User: An arginine in a loop, one of several arginines around this site, reaches toward an aspartate on a 93-residue minibinder. The target is dihydropyrimidine dehydrogenase from Halobacteria, possibly just one domain of it.

Target sequence: MFSPPLALASLSGESDADWARSGADYAGCAFLGGIAIDDRSRAAARELVARDRTEFLPDDPLTFVDRQLQALEPESTPIQPAVNVRSATREPIRDVAQVCHEHDALLEINAHCRQDELCAVGCGETLLADTDRLAGYVETAASTSAAVGVKVRAEVPGVELPVLAGVLESAGASFVHVDAMDTESVIAEIADATDLFVIANNGVRDEETVREYVEYGADAVSVGRPSDNPVVLERVHDAVVAQLES

Starting binder: MDFDKKAYKLISEFTGGKVKITPESIREYVEEHEKEDNDGPKNLAKNYIENEIYEERIKQGYAPKDPFEGIDYDTFRKYRDEYVELYLEKEKE

Predicted structure:
Amino acid sequence: MFSPPLALASLSGESDADWARSGADYAGCAFLGGIAIDDRSRAAARELVARDRTEFLPDDPLTFVDRQLQALEPESTPIQPAVNVRSATREPIRDVAQVCHEHDALLEINAHCRQDELCAVGCGETLLADTDRLAGYVETAASTSAAVGVKVRAEVPGVELPVLAGVLESAGASFVHVDAMDTESVIAEIADATDLFVIANNGVRDEETVREYVEYGADAVSVGRPSDNPVVLERVHDAVVAQLES
Amino acid sequence: MDFDKKAYKLISEFTGGKVKITPESIREYVEEHEKEDNDGPKNLAKNYIENEIYEERIKQGYAPKDPFEGIDYDTFRKYRDEYVELYLEKEKE
């Protein structure tokens, strides 16, 4: 899906094309966003900014996504572009999926955020817990021929990630991006239950954490907060090359 | 080895005693970030310790590209992880 099998995981309002470019020496993919794309999720993002979080709030989300993906065209930045999006409704997913398809970018549906404002409007882990609605988002995105996946989170009560991942695969997802929390072994359960491309996230910092996720059956790993630390990026990069590309 | 000795070795070995890491400072960080960063308490504690040492070494003049210069990272990782496990055990009481 991308090479090397290291992704930069989205960081809210800090994870734009310039951020992706700064990590391109080490990563094979960068997930821009999370970008709120409908009126309800944008209202939640404004509440987050009001309490001093950094969020993307462009006047026109689709134009913003298009411009960011243009900045990552393969000739200028040799990295697989991807976009993490937040939506309380299904219809805007089709439009952003078309933009991603036009740029050969991955679309990542955000189903992992825990922020109360986003959950209150049906985004994040609230979407994760609503299997039929989440599958509908995936179906809508896949109908555009965009490569679609979902960022999910372990340790959400009532959510069995291996079962959910099978539903997402049947809906047309190509990948799952898993915030494993402190339950890293969930990666093995998902890898055993599906043929999805599995991106393991959380706590990835060194050769041993990469080895653990690779042994569980991850196809790639991702780094979020440490993505501005070139020591961590280089260490993880060298580990994924040795363990997944040898 | 008890909390004070492991904290002393971690701080002494890697910052010349310039950083203060305690179960209280870990708890404050974990509680502040648990919902905001989508991490579990184990991985938040690991990140906190590494970030505190990273920031201090930058202040001491190490390059941002190589802030752990001269540190055996495997040894650092072992002390960090042992201290995190002791923290997690204490929080269960």

How do the two fit together?

Advisor: The structures and binding effects all come from evaluating computer-built complexes, and none is measured. That arginine is the target's R225, which forms a salt bridge with D37 in the binder's second helix. The binder's third helix meets the target around D182 and R205, and its fourth lies against D206, E208 and R235.

User: What does E36L do in the binder's second helix?

Advisor: E36L is predicted to weaken binding. The glutamate forms salt bridges with the target's R51 and R53, and with leucine there the binder cannot be placed reliably. Leucine has no charge to offer those arginines, but without a dependable structure it is unclear whether that is the cause.

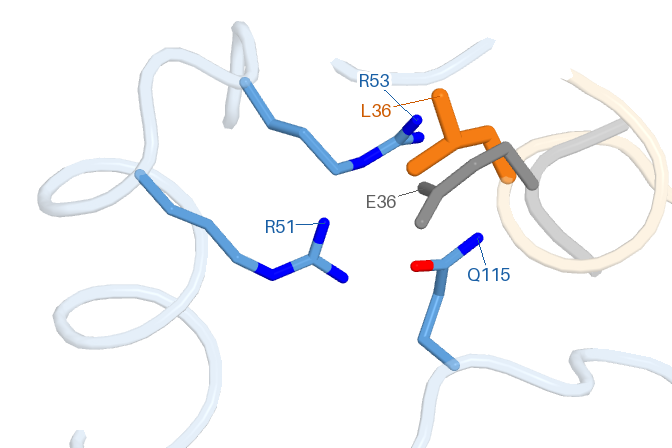
E36L beside target R51, R53 and Q115, with the old side chain in gray, the new one in orange and the target's residues in blue. These views use one predicted model apiece and draw its polar contacts as dashes; the text goes by what most predictions agree on, which may be fewer bonds.

User: And N43K, in the third helix?

Advisor: This substitution is predicted to diminish binding. The binder's N43 hydrogen-bonds to the target's D182, E184 and M181 backbone, and rests against N202. The mutant has no trustworthy bound arrangement. Lysine might seem suited to acidic neighbors, but it is longer and probably cannot reproduce the bonding of a compact amide.

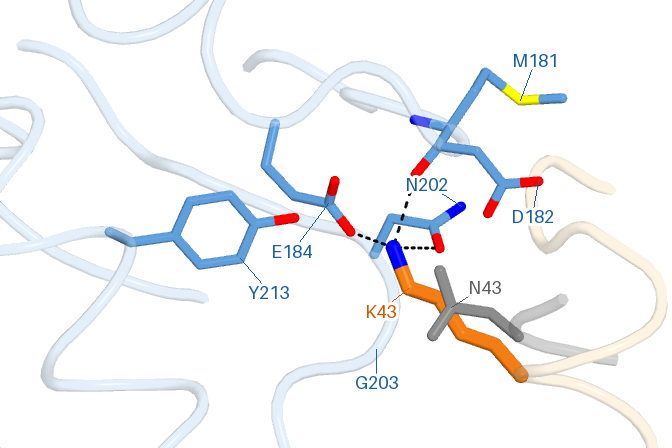
N43K with target M181, D182, E184, N202, G203 and Y213.

User: What about G40R, in the loop between those helices?

Advisor: Binding is predicted to weaken with G40R. The glycine only grazes the target's M181, D182 and N202, and arginine leaves the binder's position uncertain. A long, positively charged side chain may be hard to accommodate here, even with an aspartate nearby.

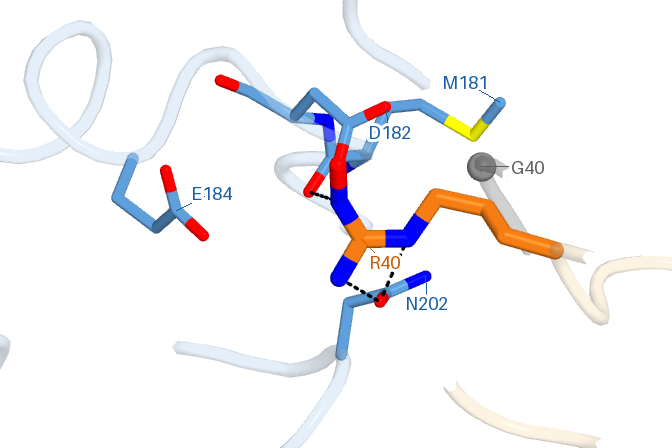
G40R near target M181, D182, E184 and N202.

User: What happens when R77E reverses a charge in the fourth helix?

Advisor: The reversal is predicted to diminish binding. The binder's R77 lies against the target's E208 and forms a salt bridge with it. No reliable complex emerges for the mutant, plausibly because a pair of opposite charges becomes a pair of like ones.

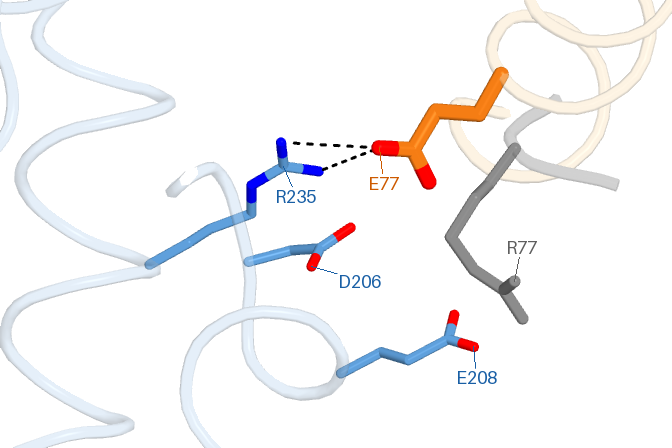
R77E with target D206, E208 and R235.

User: And an uncharged side chain there, R77L?

Advisor: R77L is also predicted to weaken binding, again with no well-defined placement. Leucine would not repel the target's E208, but it cannot form the salt bridge either. Together, the two mutants suggest that the positive charge itself is useful.

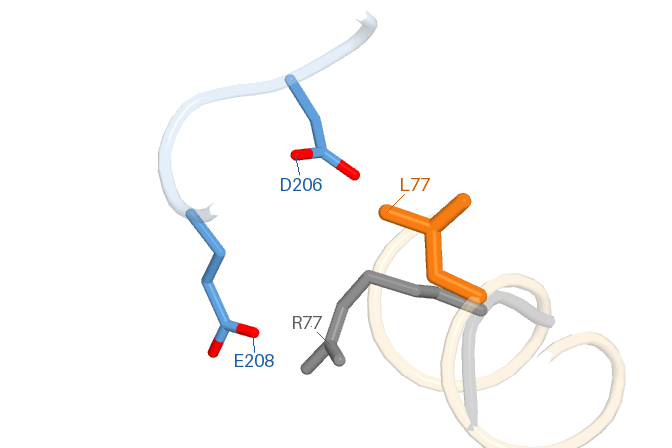
R77L laid onto the earlier design's pose, beside target D206 and E208.

User: How does P67W fare, in the loop before the fourth helix?

Advisor: It is predicted to diminish binding. The proline makes only glancing contact with the target's V231, and the tryptophan mutant does not settle convincingly on the target. The large ring may crowd this spot or disturb the binder's loop.

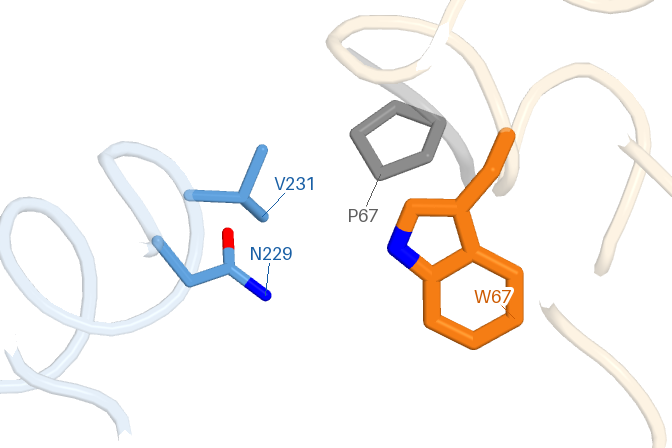
P67W near target N229 and V231.

User: Back at binder position 36, what does E36I do?

Advisor: Predicted binding is about unchanged, so the starting binder remains the best design so far. The salt bridges to the target's R51 and R53 disappear and the binder shifts. I36 now leans on the target's E14 and makes a backbone-to-backbone hydrogen bond with S12, while binder N38 meets target C113. Elsewhere, binder N43 loses its backbone hydrogen bond to target D182, and binder R77 its packing against E208. The new contacts may offset these losses, though they do not explain why leucine fares differently.

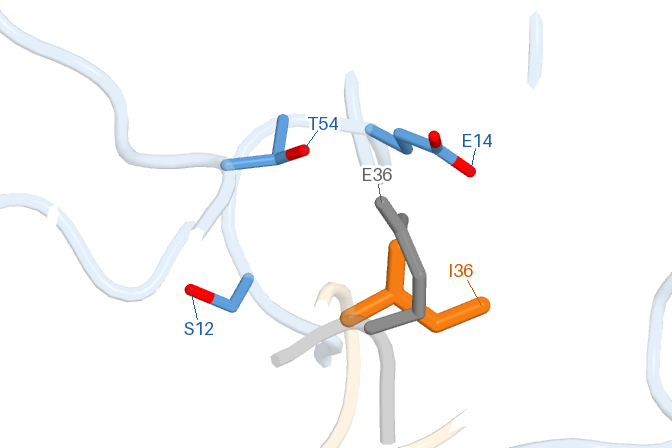
E36I with target S12, E14 and T54, the old binder laid onto the new pose.

User: What about K42R, in the third helix?

Advisor: K42R is predicted to weaken binding. The lysine forms a salt bridge with the target's E184, sits against D182 and hydrogen-bonds to it through the backbone. Arginine keeps the charge, yet the complex becomes poorly defined, so its broader tip may fit less well.

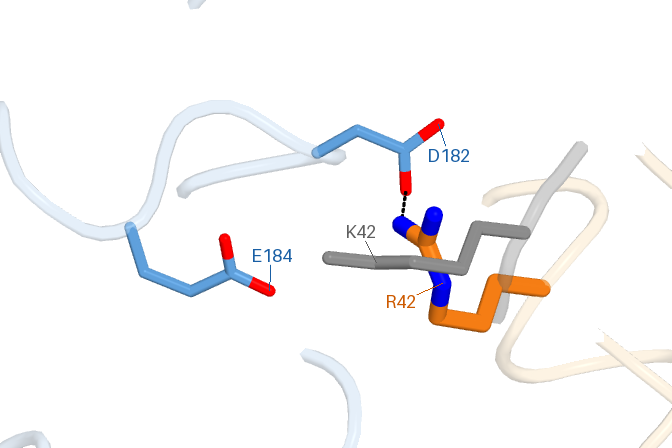
K42R beside target D182 and E184.

User: And N47D, further along that helix?

Advisor: N47D is predicted to strengthen binding, and this mutant becomes the best design so far. Asparagine hydrogen-bonds to the target's R205, whereas aspartate forms salt bridges with R205 and R225. Binder D39 also pairs with R225, and binder N43 settles against target G203. The likely advantage is a negative charge between arginines, added with almost no change in size.

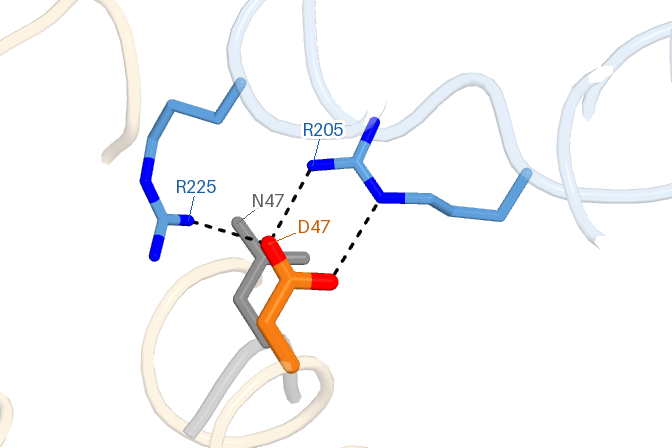
N47D with target R205 and R225.

User: With D47 in place, what does Y29F do in the second helix?

Advisor: It leaves predicted binding much the same and is not kept. The tyrosine hydrogen-bonds to the target's R225, while phenylalanine, lacking the hydroxyl, makes no lasting target contact. That bond may be dispensable because the binder's acidic residues already engage R225.

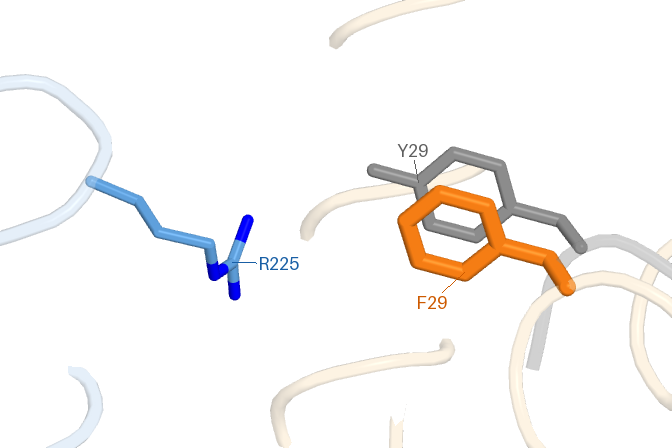
Y29F beside target R225.

User: How about Y73Q, in the fourth helix?

Advisor: Y73Q is predicted to diminish binding. This tyrosine both lies against the target's R235 and hydrogen-bonds to it, but glutamine holds no consistent contact with the target. Glutamine can form hydrogen bonds too, so the ring's reach and flat surface are probably what it lacks.

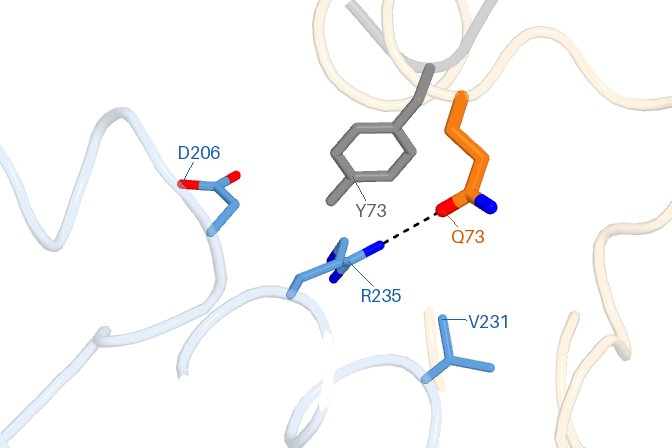
Y73Q with target D206, V231 and R235.

User: What does G40Y do in the binder's loop?

Advisor: The substitution is predicted to boost binding, and it joins N47D in the best design so far. Where glycine hardly reaches the target, tyrosine nestles against R114, D179, M181 and N202 and hydrogen-bonds to D179. Binder K42 gains a salt bridge to target D182, and binder L44 meets R225. In exchange, binder E34 loses its backbone hydrogen bond to target R114, and binder E36 its links to R53 and Q115. An uncharged side chain that can hydrogen-bond seems to suit this largely polar patch.

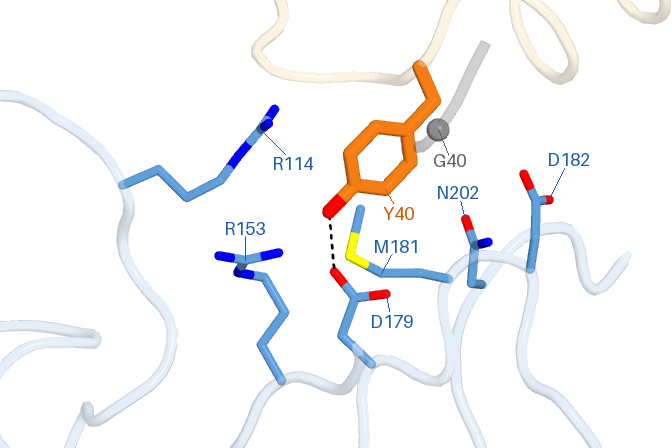
G40Y among target R114, R153, D179, M181, D182 and N202.

User: And P67A on that background?

Advisor: P67A is predicted to strengthen binding, so it is carried forward too. In this background proline rests on the target's V231, while alanine only brushes it. The binder shifts: its E36 gains salt bridges with target R51 and R53, and its N38 meets R114. Contacts lapse between binder D37 and target R225, D39 and R205, and Y40 and R114. The local contact does not explain the gain. Perhaps a smaller, less rigid residue lets the whole binder seat differently, which would fit the result with bulky tryptophan.

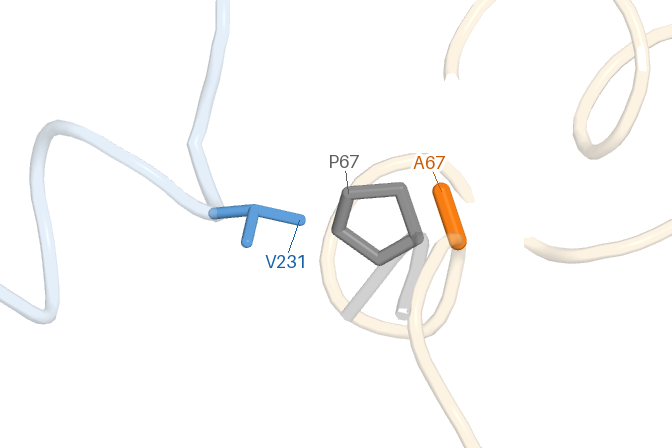
P67A near target V231, the old binder laid onto the new pose.

User: What if the binder's Y40 becomes serine, Y40S?

Advisor: Predicted binding holds roughly level, and the best design so far keeps tyrosine. In the shifted complex, Y40 hydrogen-bonds to the target's E155 and lies against M181 and D182. Serine hydrogen-bonds to D182 instead. Binder E34 regains its backbone bond to target R114, while binder K42 loses its salt bridge to D182. In this background, a hydroxyl may matter more than a large ring.

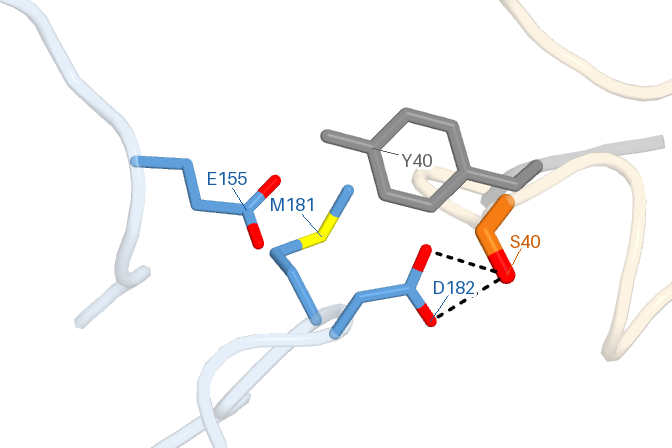
Y40S with target E155, M181 and D182.

User: What about H33Y, in the second helix?

Advisor: Binding is predicted to diminish with H33Y. Neither histidine nor tyrosine stays in contact with the target, yet binder E36 loses its salt bridge to target R51, and binder K65 comes away from P230. The effect appears indirect, and the contacts do not reveal its cause.

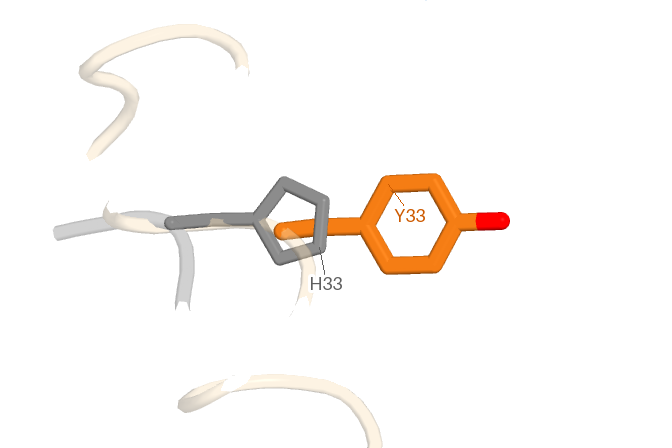
H33Y on the binder, with no target residue close enough to be drawn.

User: Which design comes out best overall?

Advisor: The one carrying N47D, G40Y and P67A. Together these substitutions are predicted to strengthen binding greatly over the start, and the interface is modelled with confidence.

Its sequence: MDFDKKAYKLISEFTGGKVKITPESIREYVEEHEKEDNDYPKNLAKDYIENEIYEERIKQGYAPKDAFEGIDYDTFRKYRDEYVELYLEKEKE

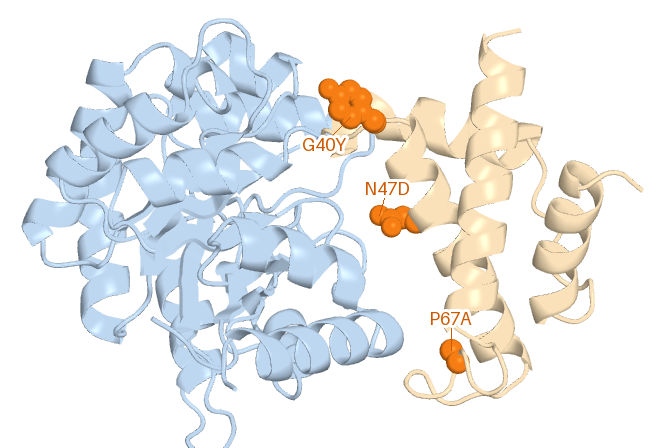
The whole final complex, with the target in pale blue, the binder in pale orange and the side chains that differ from the start as orange spheres.

User: So what does this target want from a binder?

Advisor: The predictions favor acidic side chains facing the target's arginines: binder D47 between R205 and R225, D39 at R225, E50 at R235, and E36 at R51 and R53, although isoleucine is tolerated at 36. Where the target is acidic they favor positive partners, with binder K42 at D182 and R77 at D206 and E208.

They also favor tyrosine at binder position 73 against target R235, asparagine over lysine at 43, tyrosine or serine at 40, and a small alanine at 67. In the final model, binder Y54, P64, K65 and F68 cover the nonpolar patch at target P230 and V231, though no substitution tests them.

The predictions argue against arginine at binder positions 40 and 42, leucine at 36, tryptophan at 67, glutamine at 73, removing the positive charge at 77, and tyrosine at 33, even though that position makes no steady contact of its own.